A binder for this site has to cover greasy and aromatic side chains that lie among many acidic ones. Burying nonpolar surface is generally favorable, but a carboxylate stripped of water needs a hydrogen bond or a positive charge in return. The target is a bacterial DUF2283 domain-containing protein, and the binder is a nanobody.

Target sequence: METAVFKSYENGYYTFLFDNGEDMIFEEVHPRVLKQFDLKIDSSLVGKEFRVSFVEVFDDGDEDFLIYRIESLKPL

Starting nanobody: QVQLVESGGGSVQAGGSLRLSCAASGSTLSTYVMAWFRQAPGKGREGVAVIGSSTYYRDAVKGRFTISQDNAKNTLYLQMNSLKPEDTAMYYCAAAERPRGTGTTRPRLRFEYWGQGTQVTVSS

This is the structural model for those sequences.
Amino acid sequence: METAVFKSYENGYYTFLFDNGEDMIFEEVHPRVLKQFDLKIDSSLVGKEFRVSFVEVFDDGDEDFLIYRIESLKPL
Amino acid sequence: QVQLVESGGGSVQAGGSLRLSCAASGSTLSTYVMAWFRQAPGKGREGVAVIGSSTYYRDAVKGRFTISQDNAKNTLYLQMNSLKPEDTAMYYCAAAERPRGTGTTRPRLRFEYWGQGTQVTVSS
């Protein structure tokens, strides 16, 4: 699990800024996480810090690509 | 940059096991996200398993196949148990470069490096 700040959601892309200064783009979020933190709509989450876990998964449309999926978010 | 060579394929009866190996040279596996793919005759190539930040499996193989990596030997493995005729395919290992920690805006990794494949045939 790594620490990151939620920066934005735009057109299917969730951007987090990790402690190492790296922006990561996630294309999927586990449904249970979205039920707890509605990253698409709740603007109050922008700038909030989380412990983040994620997995690389095959893209449904072209399995020669991997995308990142958020598996859990824990508020700090 | 990385060269990948699969081995361990063969013919086995349904219910049997095989362990595939993918030896890497030219670069260390730990700098890549590694995966196994397979392609049955007349079908498209499909992803089987990924080992990256964690492991991920196609539903059809979950619980039967295990992806693992030995960084000291620079080798990727696929342990295949409870094999079914539907698992018959050419199996490929593939590598995707991890994003650098600077300025990436693209969320996707592409598998750029591929082995030649090893044939797995499962008879009923």

All structures and outcomes here are computed, not measured in an assay. Residues are numbered sequentially along each chain, without an antibody scheme. Each mutant carries one swap in the nanobody and is compared with the parent, the best design up to that point.

What does F111G, in CDR3, do to the starting design?

Result: The mutant ranks far worse. Phe111 lies against the target's Phe58, Asp64 and Leu66, whereas glycine keeps only the backbone hydrogen bond to Asp64. The binder's Val33 and Ala35 also lose their hold on Leu66 and Phe58, so removing the side chain seems to loosen the surrounding nonpolar cluster.

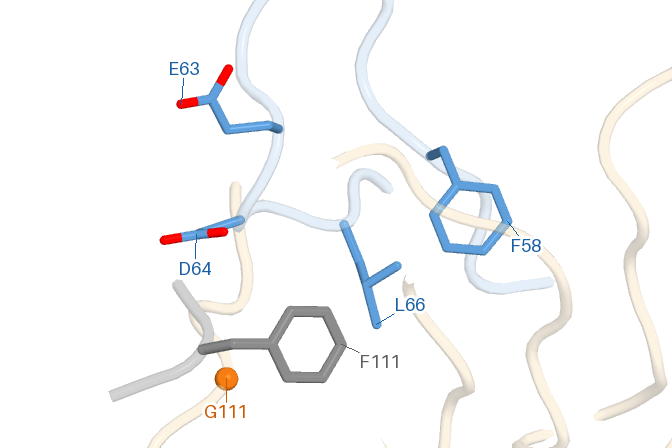
F111G near the target's Phe58, Asp64 and Leu66, with the old side chain gray, the new one orange and target residues blue. Here and below, any dashes link polar atoms that lie close in one sampled model; the discussion ignores those that don't recur across predictions.

How does G52W, in CDR2, fare?

Result: Predicted affinity decreases. Gly52 only grazes the target's Glu56, while tryptophan presses against Glu56 and Tyr68. However, the binder's Ser53 loses its backbone hydrogen bond to Glu56 and its contact with Phe54, and Val33 leaves the target's Leu66. The ring probably gains its place at its neighbors' expense.

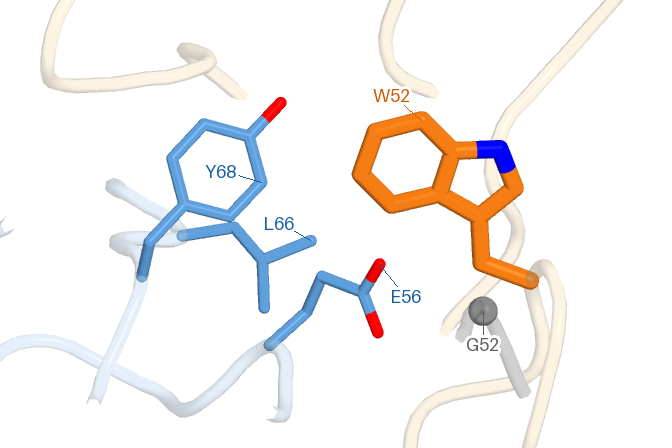
G52W with the target's Glu56, Leu66 and Tyr68.

What happens with Y56Q, also in CDR2?

Result: It ranks worse. The binder's Tyr56 rests on the target's Val57 and Phe58. Glutamine reaches Val55 and Val57 but misses Phe58, and the binder's Phe111 loses its packing with Phe58 and Asp64. A flexible amide appears to be a poor substitute for a ring here.

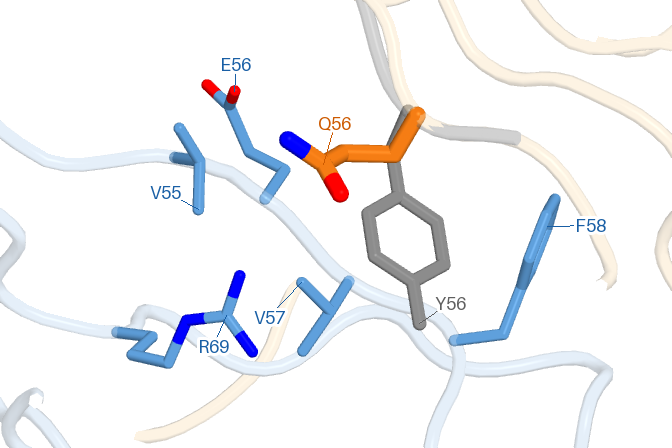
Y56Q with the target's Val55, Val57 and Phe58.

What is the effect of V33T, in CDR1?

Result: The ranking is about the same, and the parent stays. Threonine, similar in shape to valine, preserves the contact with the target's Leu66 and adds a hydrogen bond to Glu56. The backbone of binder Gly101 also bonds to the target's Glu22. These gains may merely repay the cost of taking polar groups out of water.

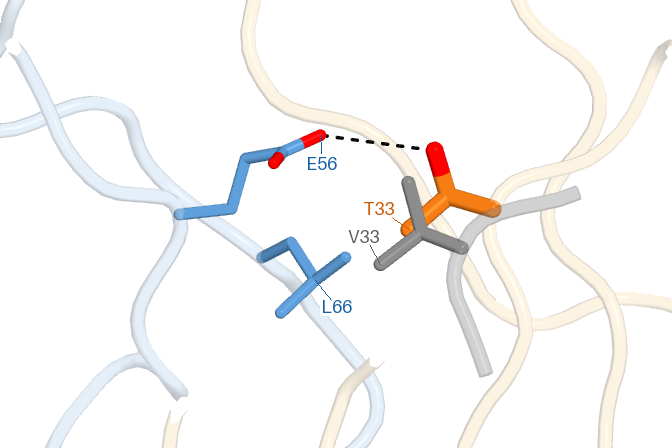
V33T with the target's Glu56 and Leu66.

How does Y56E, back in CDR2, compare?

Result: Predicted affinity decreases. Like glutamine, glutamate trades the tyrosine's contact with target Phe58 for one with Val55, keeping Val57. The binder's Ser53 and Phe111 also part from Phe54 and Phe58, respectively. Since the neutral amide ranks worse too, the missing ring is a likelier shared cause than charge.

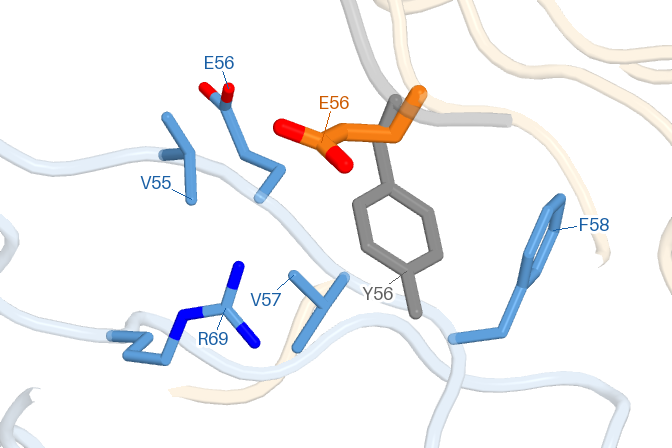
Y56E with the target's Val55, Val57 and Phe58.

What follows from F111I, in CDR3?

Result: This mutant ranks better and becomes the parent. Isoleucine keeps the backbone hydrogen bond and packing with the target's Asp64, but gives up the ring's contacts with Phe58 and Leu66. The binder's Arg45 moves its salt bridge from Asp64 to Glu63, and its Arg58 gains one with Asp60. Binder Val33 now meets the target's Glu56, while Ala35 and Phe37 lose contacts. A compact hydrophobic side chain may let the interface settle more favorably, though no single contact explains the gain.

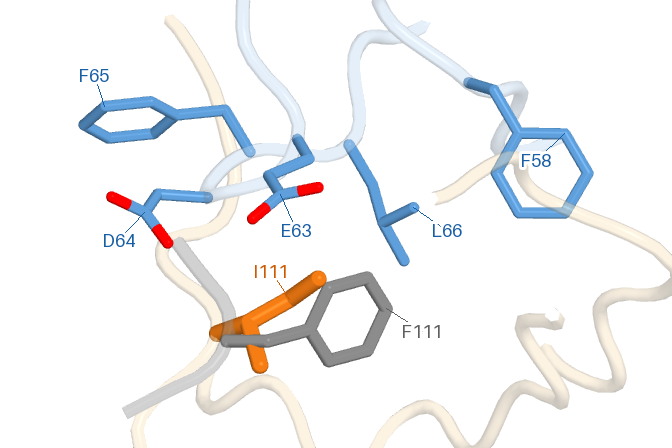
F111I with the target's Phe58, Asp64, Phe65 and Leu66.

With Ile111 in place, what does L109N do in CDR3?

Result: Predicted affinity decreases. Leu109 nestles among the target's Glu56, Leu66 and Tyr68 and bonds backbone to backbone with Leu66. Asparagine retains that bond and adds one to Tyr68, but loses the packing. Nonpolar coverage seems to be worth more here than a new polar link.

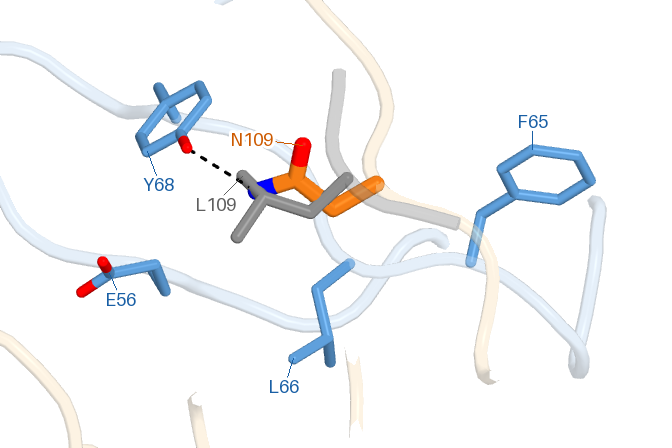
L109N with the target's Glu56, Leu66 and Tyr68.

How does S53G, in CDR2, turn out?

Result: The mutant ranks worse. Ser53 hydrogen bonds to the target's Glu56 through both its backbone and its hydroxyl, and glycine offers only the backbone. With little else changing, the hydroxyl looks like a useful partner for this acid.

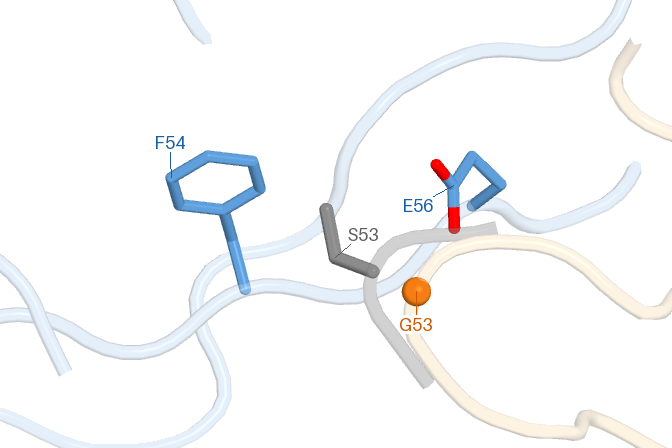
S53G with the target's Phe54 and Glu56.

What about R108I, in CDR3?

Result: Predicted affinity decreases sharply. Arg108 forms salt bridges with the target's Glu27 and Asp59 while lying along Phe65 and Ile67. Isoleucine keeps only the Phe65 contact, and the binder's Arg58 loses its bridge to Asp60. New links elsewhere, including binder Arg45 to target Asp64, evidently do not compensate.

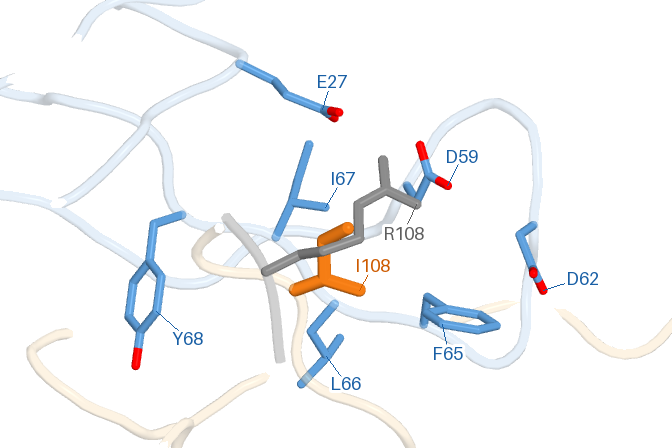
R108I with the target's Glu27, Asp59, Phe65 and Ile67.

Where does L109E, in CDR3, leave the design?

Result: It ranks worse. Glutamate keeps leucine's contacts with the target's Glu56 and Tyr68 and the backbone bond to Leu66, and it adds a hydrogen bond to Tyr68. Yet it puts a negative charge beside Glu56 and, like asparagine, stops packing against Leu66. That shared loss probably matters, with repulsion a possible extra cost.

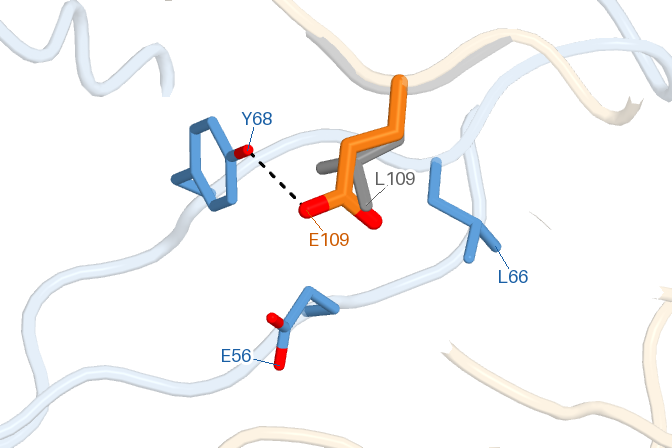
L109E with the target's Glu56, Leu66 and Tyr68.

How does the CDR3 swap R108F perform?

Result: Predicted affinity decreases. Phenylalanine still touches the target's Phe65, but arginine's bridges to Glu27 and Asp59 and its contact with Ile67 are gone. The bridge from binder Arg58 to target Asp60 disappears too. An aromatic ring apparently cannot stand in for a positive charge among these acids.

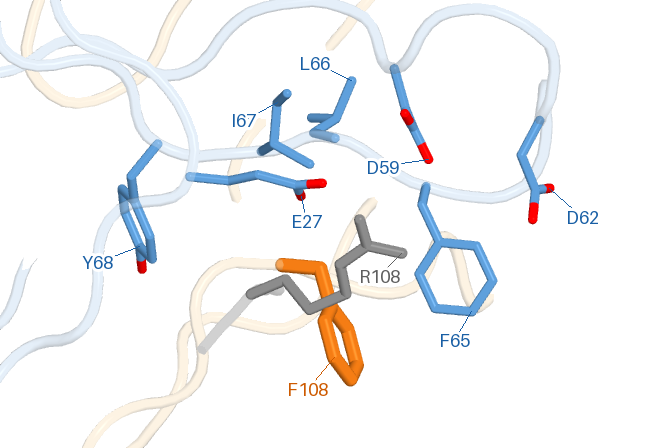
R108F with the target's Glu27, Asp59, Phe65 and Ile67.

And R108S, at the same position?

Result: The mutant ranks worse. Serine likewise keeps only the contact with target Phe65. Branched, aromatic and small polar replacements all give up the salt bridges and Ile67, which suggests that arginine's charge and reach are what count. The contacts do not clearly explain why isoleucine costs the most.

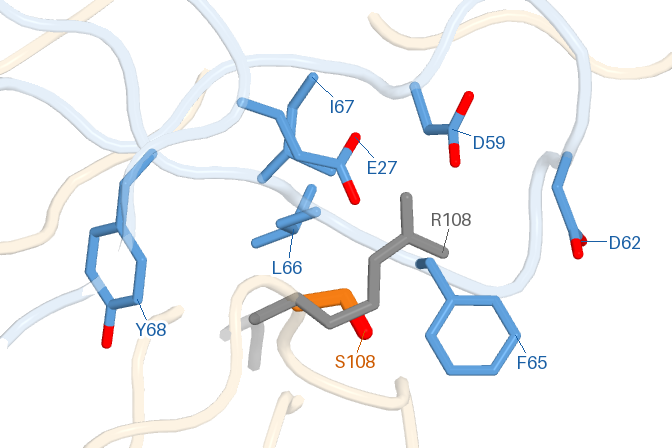
R108S with the target's Glu27, Asp59, Phe65 and Ile67.

What does I111R, in CDR3, bring?

Result: Predicted affinity decreases steeply. Isoleucine's backbone bond and packing with the target's Asp64 vanish, and arginine only brushes Phe65. The binder's Arg58 also loses Asp60, and Leu109 loses the target's Glu56. Despite the acidic loop nearby, arginine finds no salt bridge, and its long, charged side chain probably disrupts a spot suited to a hydrophobic one.

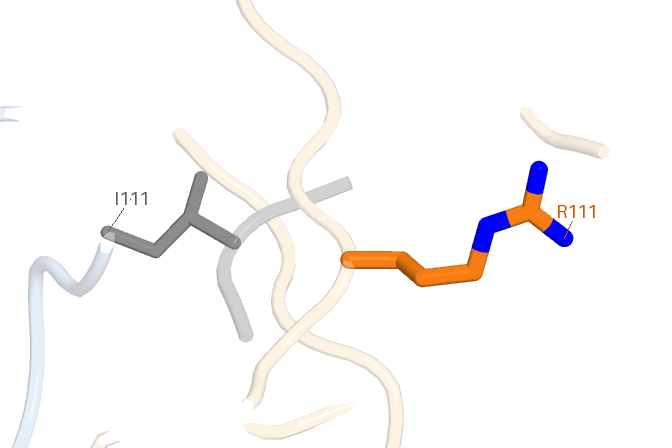
I111R, with the parent overlaid on the mutant's pose and no target residues drawn.

How does G101L, in CDR3, compare with the parent?

Result: It ranks worse. Gly101 makes glancing contact with the target's Glu22, whereas leucine settles against Met24. The binder's Pro107 also reaches Met24, and Arg106 bonds to the target's Tyr13. These added contacts do not explain the decline; the loop may depend on glycine's backbone freedom.

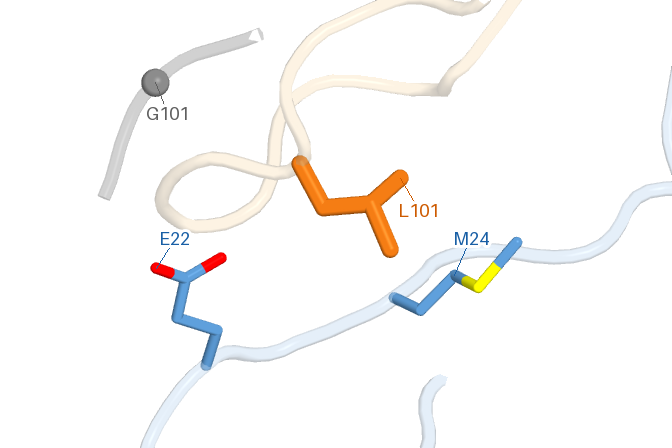
G101L beside the target's Glu22 and Met24, with the parent overlaid on the mutant's pose.

What is the outcome of T105R, further along CDR3?

Result: Predicted affinity decreases. Thr105 sits against the target's Ile25, but arginine only skims Ile25 and Asp23 and forms no salt bridge. The binder's Leu109 also loses contact with the target's Glu56. The short, branched threonine seems to fit this strand better.

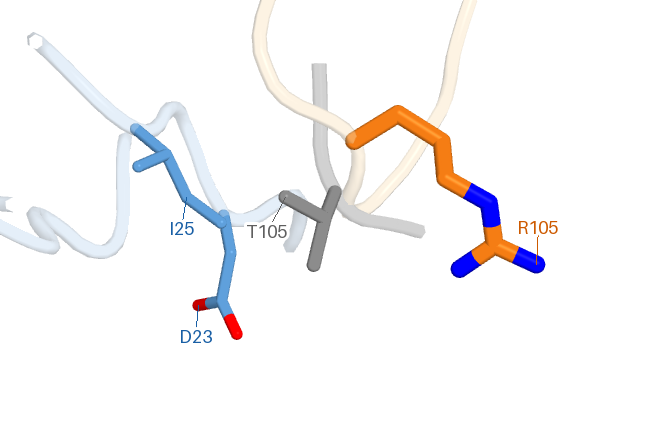
T105R with the target's Asp23 and Ile25.

What comes of S53F, in CDR2?

Result: The mutant ranks worse. Phenylalanine spreads over the target's Phe54, Glu56 and Tyr68 and keeps the backbone bond to Glu56. As with glycine, however, the hydroxyl's bond to Glu56 is lost. Extra covered surface apparently does not make up for it.

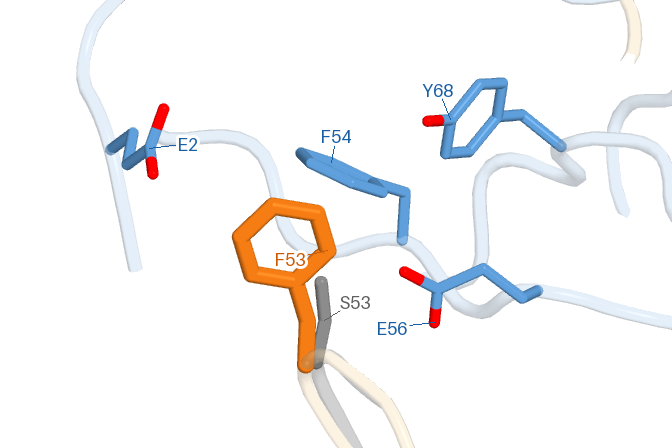
S53F with the target's Phe54, Glu56 and Tyr68.

How does G52L, one residue earlier, fare?

Result: It ranks far worse. Glycine makes only light contact with the target's Glu56, and the leucine mutant cannot be placed reliably on the target, so it has no contacts to interpret. Together with tryptophan, it suggests that this position resists bulky side chains, although size cannot explain why leucine does worse than the larger ring.

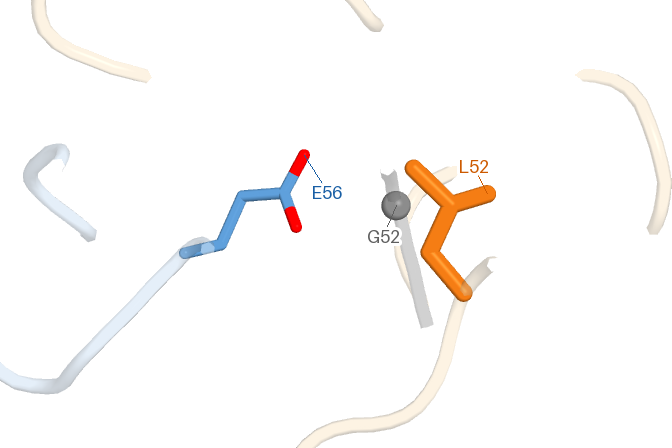
G52L with the target's Glu56.

What does P107G, in CDR3, do?

Result: Predicted affinity increases, and the swap is kept. Pro107 leans on the target's Ile25, while glycine forms backbone-to-backbone hydrogen bonds with Ile25 and Tyr68. Nearby, the binder's Thr104 meets the target's Asp23, and Arg106 and Arg108 gain salt bridges to Glu27 and Asp62, respectively. Proline has a constrained backbone and no amide hydrogen to donate, so replacing it plausibly lets the loop pair with the target's strands.

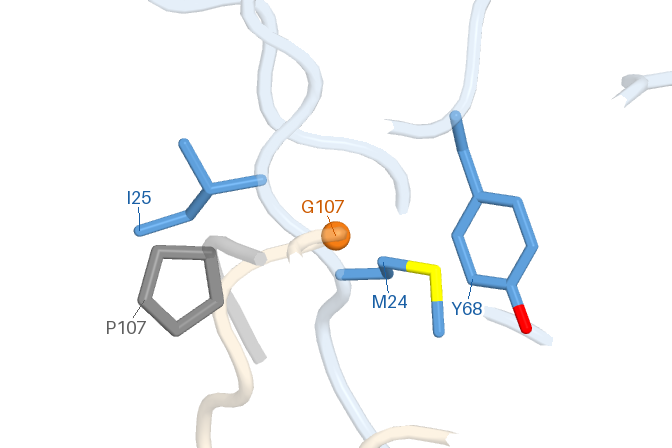
P107G with the target's Met24, Ile25 and Tyr68.

The best design overall is F111I+P107G. It ranks far better than the start, and its interface is predicted with confidence.

Final nanobody: QVQLVESGGGSVQAGGSLRLSCAASGSTLSTYVMAWFRQAPGKGREGVAVIGSSTYYRDAVKGRFTISQDNAKNTLYLQMNSLKPEDTAMYYCAAAERPRGTGTTRGRLRIEYWGQGTQVTVSS

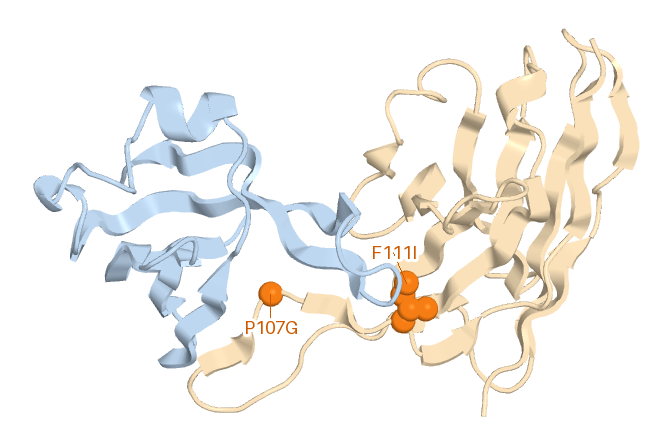
The whole final complex, with the target pale blue, the binder pale orange and side chains that differ from the start as orange spheres.

For this target, the predictions favor a CDR3 that pairs its backbone with the target's. In the final model, binder residues Gly103, Thr105 and Gly107 bond along Asp23, Ile25 and Tyr68, while Leu109 and Ile111 bond to Leu66 and Asp64. Glycine is preferred to proline at binder position 107, and threonine to arginine at 105.

The nonpolar patch around the target's Phe58, Leu66 and Tyr68 favors hydrophobic partners of the appropriate shape: leucine at binder position 109, isoleucine at 111 and the tyrosine ring at 56. The binder's Phe37 and Val50 also cover this patch, though neither is varied, and position 33 accepts valine or threonine.

The target's acids favor precisely placed partners. Binder Arg108 reaches Glu27, Asp59 and Asp62, with Arg45, Arg58 and Arg106 making further salt bridges, and the hydroxyl of Ser53 serves the target's Glu56.

The predictions argue against bulk at the binder's Gly52 and Gly101, polar replacements for its Tyr56 and Leu109, an empty position 111, and the loss of Ser53 or Arg108. They also discourage arginine at 105 or 111: even on this acidic surface, a positive charge appears to help only where it fits and reaches a carboxylate.